The target was the beta subunit of acetyl-coenzyme A carboxylase carboxyl transferase from Pseudomonas fluorescens.

Target sequence: MSNWLVDKLIPSIMRSEVKKSSVPEGLWHKCPSCEAVLYRPELEKTLDVCPKCNHHMRIGARARIDIFLDAEGRAELGADLEPVDRLKFRDGKKYKDRLTAAQKQTGEKDALISMSGTLLGMPVVVSAFEFSFMGGSMGAIVGERFVRAANYALEKRCPMICFSASGGARMQEALISLMQMAKTSAVLARLREEGIPFISVLTDPVYGGVSASLAMLGDVIVAEPKALVGFAGPRVIEQTVREKLPEGFQRSEFLLEHGAIDMIISRQELRPRLGNLLAQLMGLPTPEFVAAPVEPIVVPPAPANL

Starting minibinder sequence: MDLEEIIMRNPELRRVYEEVAPEFSRRPDDDGMSRRLYRAFRFLLLFLKYGSIDPEEAIFFFRFIRELLRESS

Here is the predicted structure of the unmutated complex.
Amino acid sequence: MSNWLVDKLIPSIMRSEVKKSSVPEGLWHKCPSCEAVLYRPELEKTLDVCPKCNHHMRIGARARIDIFLDAEGRAELGADLEPVDRLKFRDGKKYKDRLTAAQKQTGEKDALISMSGTLLGMPVVVSAFEFSFMGGSMGAIVGERFVRAANYALEKRCPMICFSASGGARMQEALISLMQMAKTSAVLARLREEGIPFISVLTDPVYGGVSASLAMLGDVIVAEPKALVGFAGPRVIEQTVREKLPEGFQRSEFLLEHGAIDMIISRQELRPRLGNLLAQLMGLPTPEFVAAPVEPIVVPPAPANL
Amino acid sequence: MDLEEIIMRNPELRRVYEEVAPEFSRRPDDDGMSRRLYRAFRFLLLFLKYGSIDPEEAIFFFRFIRELLRESS
């Protein structure tokens, strides 16, 4: 029997190359969208959103949680879970070697981080995909950490939020990866039965089985501006269908226009906007959000030779 | 190409579509999992229309949705 789904969905998504920035590290970054040379402290103040063109740069799962959750009272769920190379998979490299490299590169044991905590004082649980870990691919540990976050939400009767950034199913775990679609969908059904909100936040990118499962199963689906959500990238699609796609196809704005998602919220506004939304969904008073004072940053002249 | 035309040209896709699509109108309004699966179903239809997924991929995900609907009832 052909493993059509593994061959078509998983490898093509995982094979997609992400353009790597050539901007030197340190005090200066080059925006991959508008090519502006950006001063690092200014960029940090905007949460890695380009102040010139509003391009949302990819950030790691822990940075995303740090932006979103209140600083105190956090607890990581399922942190000691580690992936196991059950199939001894090999696609030019052993799965164990790919895992070791990803763990070293990211400092994470797998591609999803789950934490309990509070959002503007409201108890919540969050999960965030780490795209740098094998493309944020969904394997058994990702599925289990998601389920443990959902079970925490059930036990504590608090909202769950998931920040998705994933190339889809993890090929090296084969059918086990696809089973995670069913496992995560089942626990979300239980959240719904108990009246517990699940908010899906789409970030760049969300592909494959994640798009067809947990990412689209939010009670409310929010996306960052211009987040890419689909099964294959626009360039691959255009080569396959030999037709030009509509402008912005698979971007969050296109999805909003077609009713596939509910709203687009910039990264800087996400914390107060979701705090307000969740308070309304839980029947709680609107939380007070006090923005940090914005001190002007003196930007030195950019280096002439970047 | 029109979405209806894409579905009608593939007999297996048509059969699975005709198994799944009516289930959403047969479900009560308070079936929250059915509503979320309907959103995912509409997403797949949108992607099928523009070629982001092909008929074989659509067949798989429609079957996945069908099984989730059966388990949620």

All structures and outcomes described here were computed, and none was tested by experiment.

The first candidate carried the binder substitutions Arg36Val and Phe47Asp, and its predicted grip on the target was far looser than that of the starting design, the initial reference. Arg36 had hydrogen-bonded to the backbone of target Leu188 and Leu217, while Phe47 had rested against target Val229, Gly230, Phe249 and Leu255. The candidate could not be placed reliably. Valine cannot form side-chain hydrogen bonds, and aspartate is costly to bury among nonpolar groups, so either change could have been responsible.

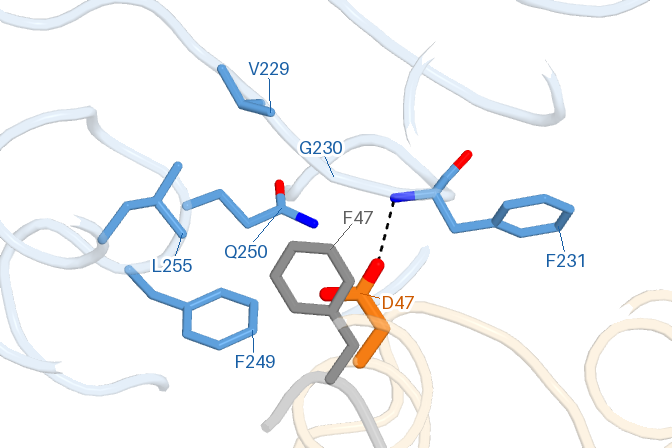
Phe47Asp, with the old side chain in gray, the new one in orange and target residues, including Val229, Phe249 and Leu255, in blue. Here and below, any dashes link polar atoms that lie close in one sampled model; the text follows the consensus of the predictions, so the two can differ.

For predicted binding, Arg42Asn together with Phe61Trp was harmful. Binder Arg42, in helix 3, had only grazed target His258 and Gly259, and asparagine made no lasting contact. In helix 4, Trp61 kept the phenylalanine's contacts with target Met181, Ala212 and Phe231, but exchanged Leu9 for Gly209. The larger ring may have fitted less well, although its effect could not be separated from that of Asn42.

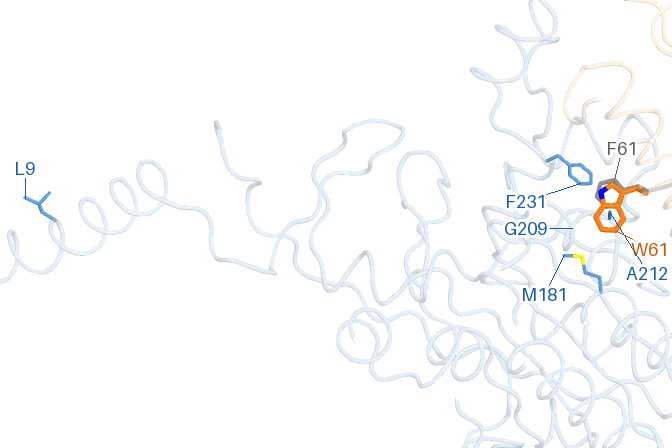
Phe61Trp near target Leu9, Met181, Gly209, Ala212 and Phe231.

Modelled binding by the Glu71Arg candidate resembled that of the reference, which was retained. The glutamate, near the end of binder helix 4, had no persistent contact with the target, and arginine merely brushed target Ala186. Reversing the charge probably mattered little because the position lay at the fringe of the interface.

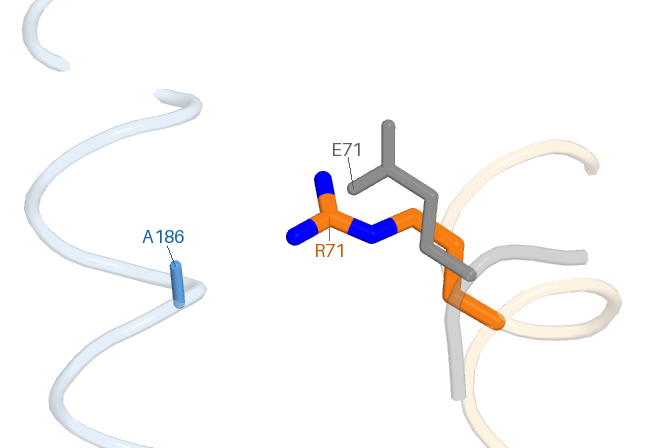
Glu71Arg beside target Ala186.

When Phe64Gly was examined, the prediction was a large reduction in binding. The phenylalanine had lain against Met181 and Ala182 on a target helix, and without it no dependable complex emerged. Glycine removed that nonpolar surface and, being a poor helix former, may also have weakened binder helix 4.

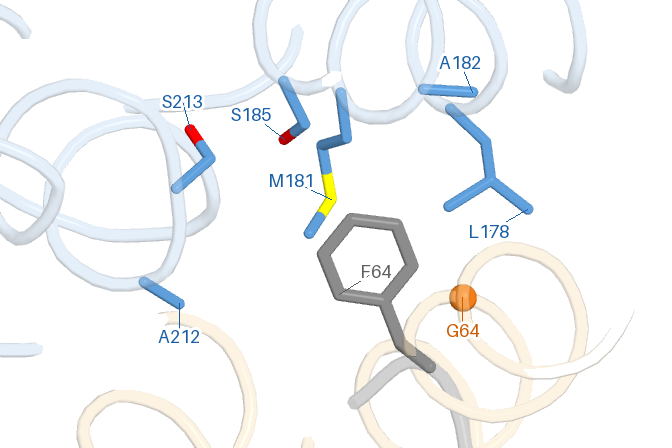
Phe64Gly among target residues including Met181, Ala182 and Ser185.

Following Arg36Lys and Phe61Tyr, predicted binding was enhanced, and this candidate became the reference. Binder Lys36 gave up the arginine's contacts with target Leu188 and Arg192, but kept the hydrogen bond to the Leu217 backbone and formed a salt bridge with Asp219. Tyr61 lost target Leu9 while staying against Met181, Ala212 and Phe231. Elsewhere, binder Phe43 gained contact with target Phe231, and binder Phe64 with target Ser213. Pairing a positive charge with aspartate instead of holding it beside another arginine was a plausible benefit, but neither substitution was tested alone.

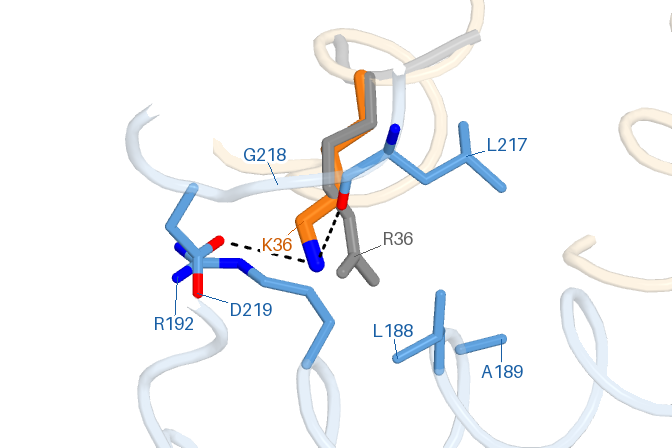
Arg36Lys near target Leu188, Arg192, Leu217 and Asp219.

The Phe43Tyr candidate's computed grip was much looser than that of the new reference. From binder helix 3, Phe43 had reached into a largely nonpolar site formed by target Ser211, Met216, Val229, Phe231 and Leu255. Adding just a hydroxyl left the binding arrangement uncertain, which suggested that the site lacked either room or a hydrogen-bonding partner for it.

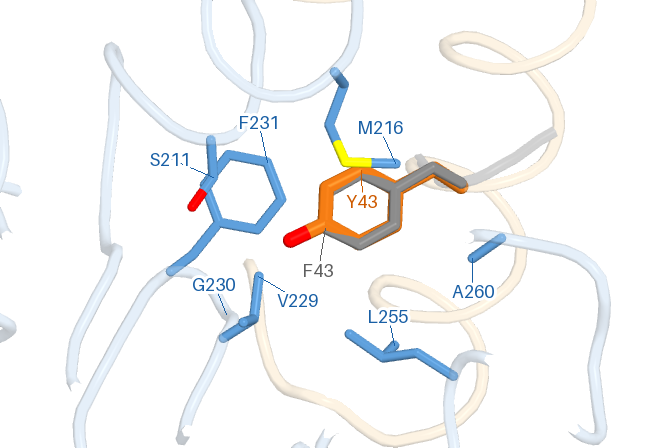
Phe43Tyr among target residues including Met216, Val229, Phe231 and Leu255.

Combining Phe43Asn with Phe64Tyr was severely harmful to predicted binding, and no trustworthy complex was obtained. Asparagine offered a small polar group to the site that Phe43 had filled, while Tyr64 added a hydroxyl to a ring that had touched target Met181, Ala182 and Ser213. Both results at position 43 were consistent with a need for a wholly nonpolar side chain, though Tyr64 might also have contributed here.

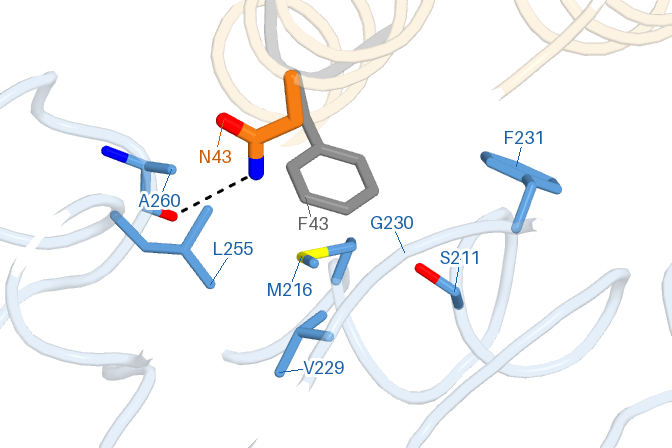
Phe43Asn within the site that includes target Met216, Val229, Phe231 and Leu255.

Computed binding by the candidate with Met33Ala and Leu46Gln trailed far behind that of the reference. In the binder, Met33 had met target Ala189 and Leu217, and Leu46 had met target Phe254 and His258. The candidate found no well-defined position on the target. Shortening one side chain and making the other polar probably weakened nonpolar packing along helix 3, in unknown proportions.

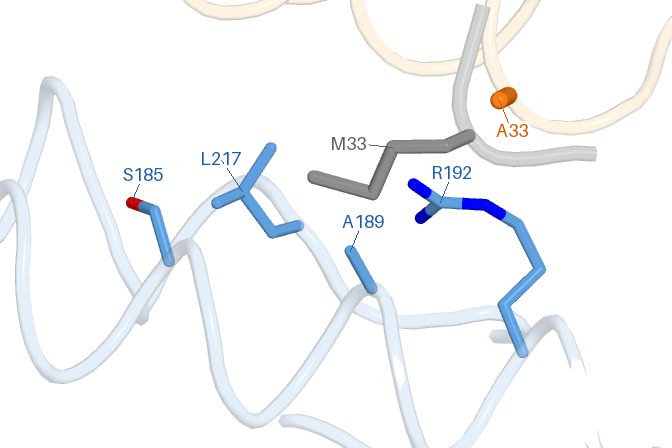
Met33Ala near target Ser185, Ala189, Arg192 and Leu217.

Leu46Phe was evaluated next, and it was predicted to reduce binding sharply. Phenylalanine preserved the nonpolar character of the leucine that had lain against target Phe254 and His258, yet the complex could no longer be modelled with confidence. Shape therefore seemed to matter as well: a broad, rigid ring may not have fitted where the branched leucine did.

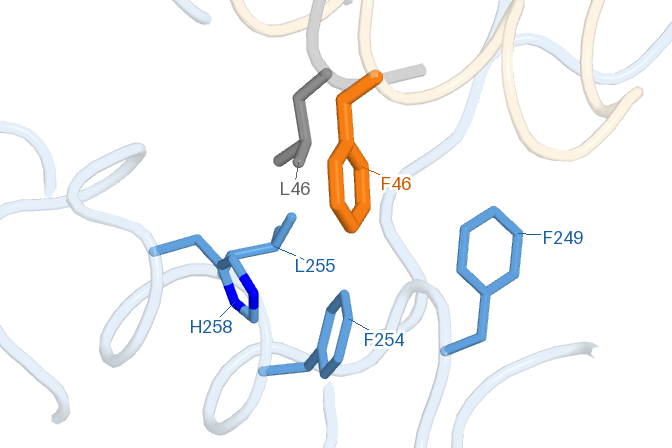
Leu46Phe beside target Phe249, Phe254, Leu255 and His258.

Following Tyr61Leu, modelled binding was reduced. Leucine still touched target Ala212 and Phe231 but no longer reached Met181. Contacts also disappeared between binder Met33 and target Leu217, and between binder Phe47 and target Phe231. An aromatic ring apparently spanned this site better, although the earlier tryptophan candidate gave no sign that more bulk would help.

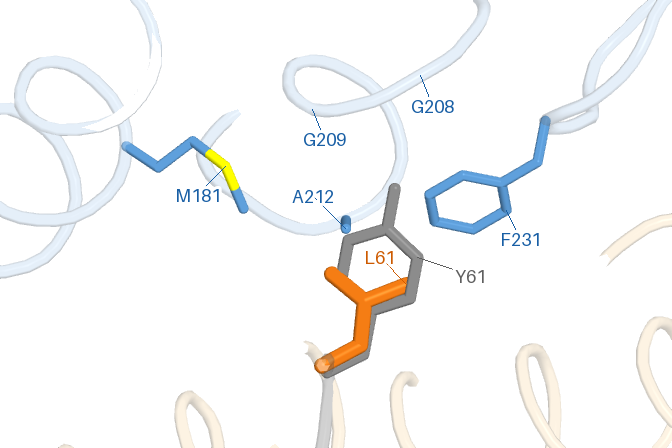
Tyr61Leu near target Met181, Ala212 and Phe231.

With Arg39Lys, the binder's expected grip was far looser than before. Arg39 had lain along target Met216 and Ile221 and formed a salt bridge with Asp262. Lysine preserved the charge, but yielded no reliable bound structure. The longer reach and flat guanidinium group of arginine may have been needed to pack and pair at the same time.

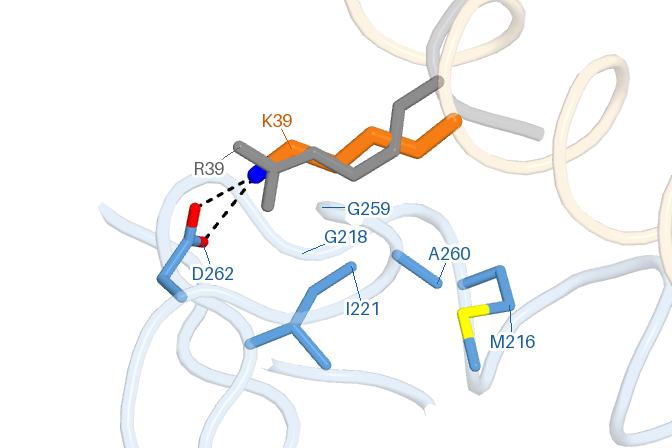
Arg39Lys near target Met216, Ile221 and Asp262.

For predicted binding, Met33Phe was beneficial, and it was carried forward into the reference. The ring kept the methionine's contact with target Ala189 and traded Leu217 for Leu188 and Arg192. It probably covered this stretch of target helix more fully, including the nonpolar stem of the arginine. The gain came despite the loss of a hydrogen bond between binder Ser52 and target Gln250.

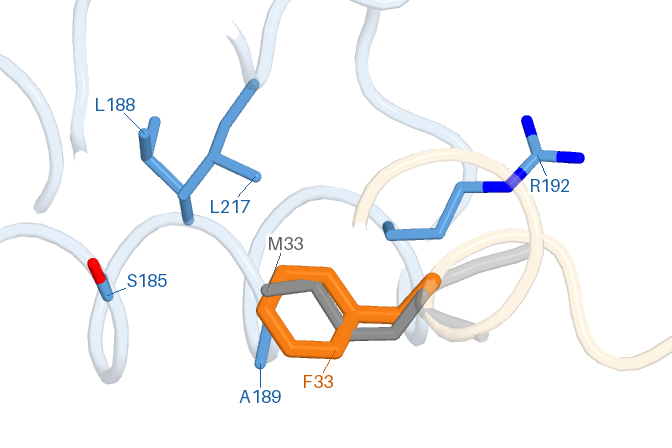
Met33Phe against target Leu188, Ala189 and Arg192, with Leu217 also shown.

Modelled binding by the candidate combining Gly32Asp and Tyr61Leu fell far short of the updated reference. Binder Gly32 had lain just within reach of target Arg192, so an aspartate might have formed a salt bridge, but no credible complex resulted. Leu61 had already been unfavorable alone. The larger loss here hinted at an added cost from Asp32, though the reference had also changed in the meantime.

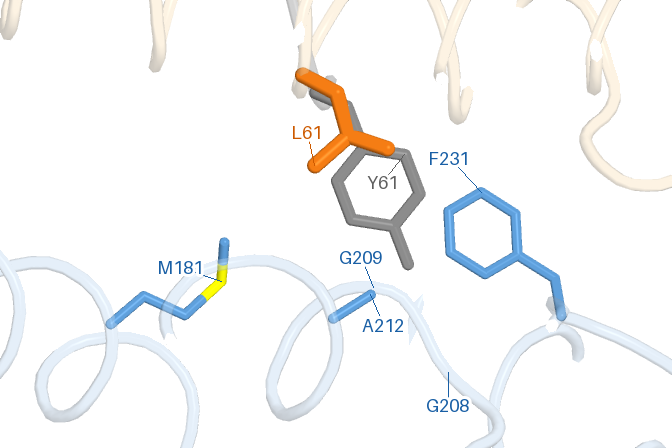
Tyr61Leu, made alongside Gly32Asp, with target Met181, Gly209, Ala212 and Phe231.

On evaluation, Ile53Leu was predicted to enhance binding, and it joined the reference. This residue, in the binder loop between helices 3 and 4, touched target Phe231 both before and after, so its own contacts did not explain the gain. Binder Tyr61, however, now lay against target Gly209 and hydrogen-bonded to its backbone. Moving the side-chain branch may have allowed the neighboring helix to settle differently.

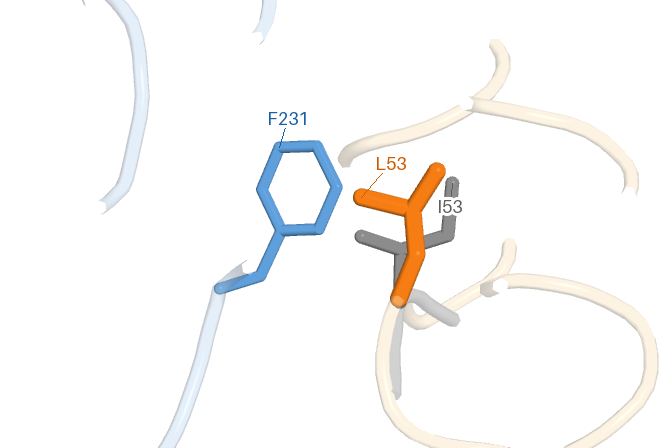
Ile53Leu beside target Phe231.

This candidate was the best overall. It carried Met33Phe, Arg36Lys, Ile53Leu and Phe61Tyr, and its predicted binding was far better than that of the starting design, with a confidently modelled interface.

Final sequence: MDLEEIIMRNPELRRVYEEVAPEFSRRPDDDGFSRKLYRAFRFLLLFLKYGSLDPEEAIFYFRFIRELLRESS

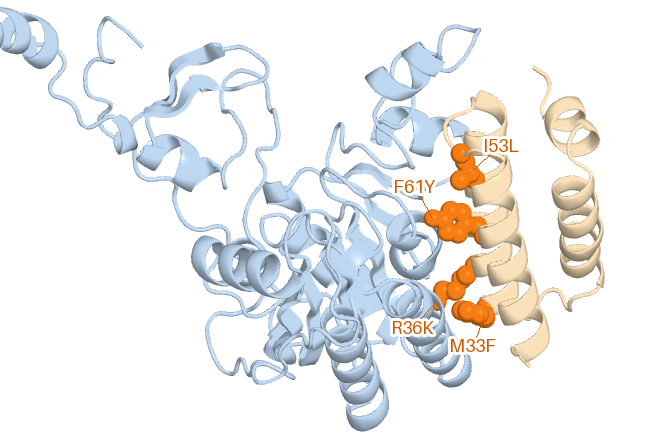
The final complex, with the target in pale blue, the binder in pale orange and the side chains that differ from the start as orange spheres.

Overall, the predictions favored a closely fitted nonpolar core presented by binder helices 3 and 4. Phe43 and Phe47 covered the target surface around Val229, Phe231 and Leu255, supported by binder Leu44 and Leu53, while binder Leu46 and Tyr50 met target Phe254. Aromatic side chains suited binder positions 61 and 64 against target Met181, and phenylalanine suited position 33 against target Leu188, Ala189 and Arg192. The best design also paired binder Arg39 with target Asp262, and binder Lys36 with target Asp219.

The predictions argued against polar groups at binder position 43, phenylalanine at 46, lysine at 39, leucine at 61 and glycine at 64. Aspartate at 32 or 47, alanine at 33, valine at 36, glutamine at 46 and tryptophan at 61 were also suspect, but appeared only in paired substitutions. Even conservative exchanges could be costly, so the favored side chains matched each site in shape as well as in charge or polarity.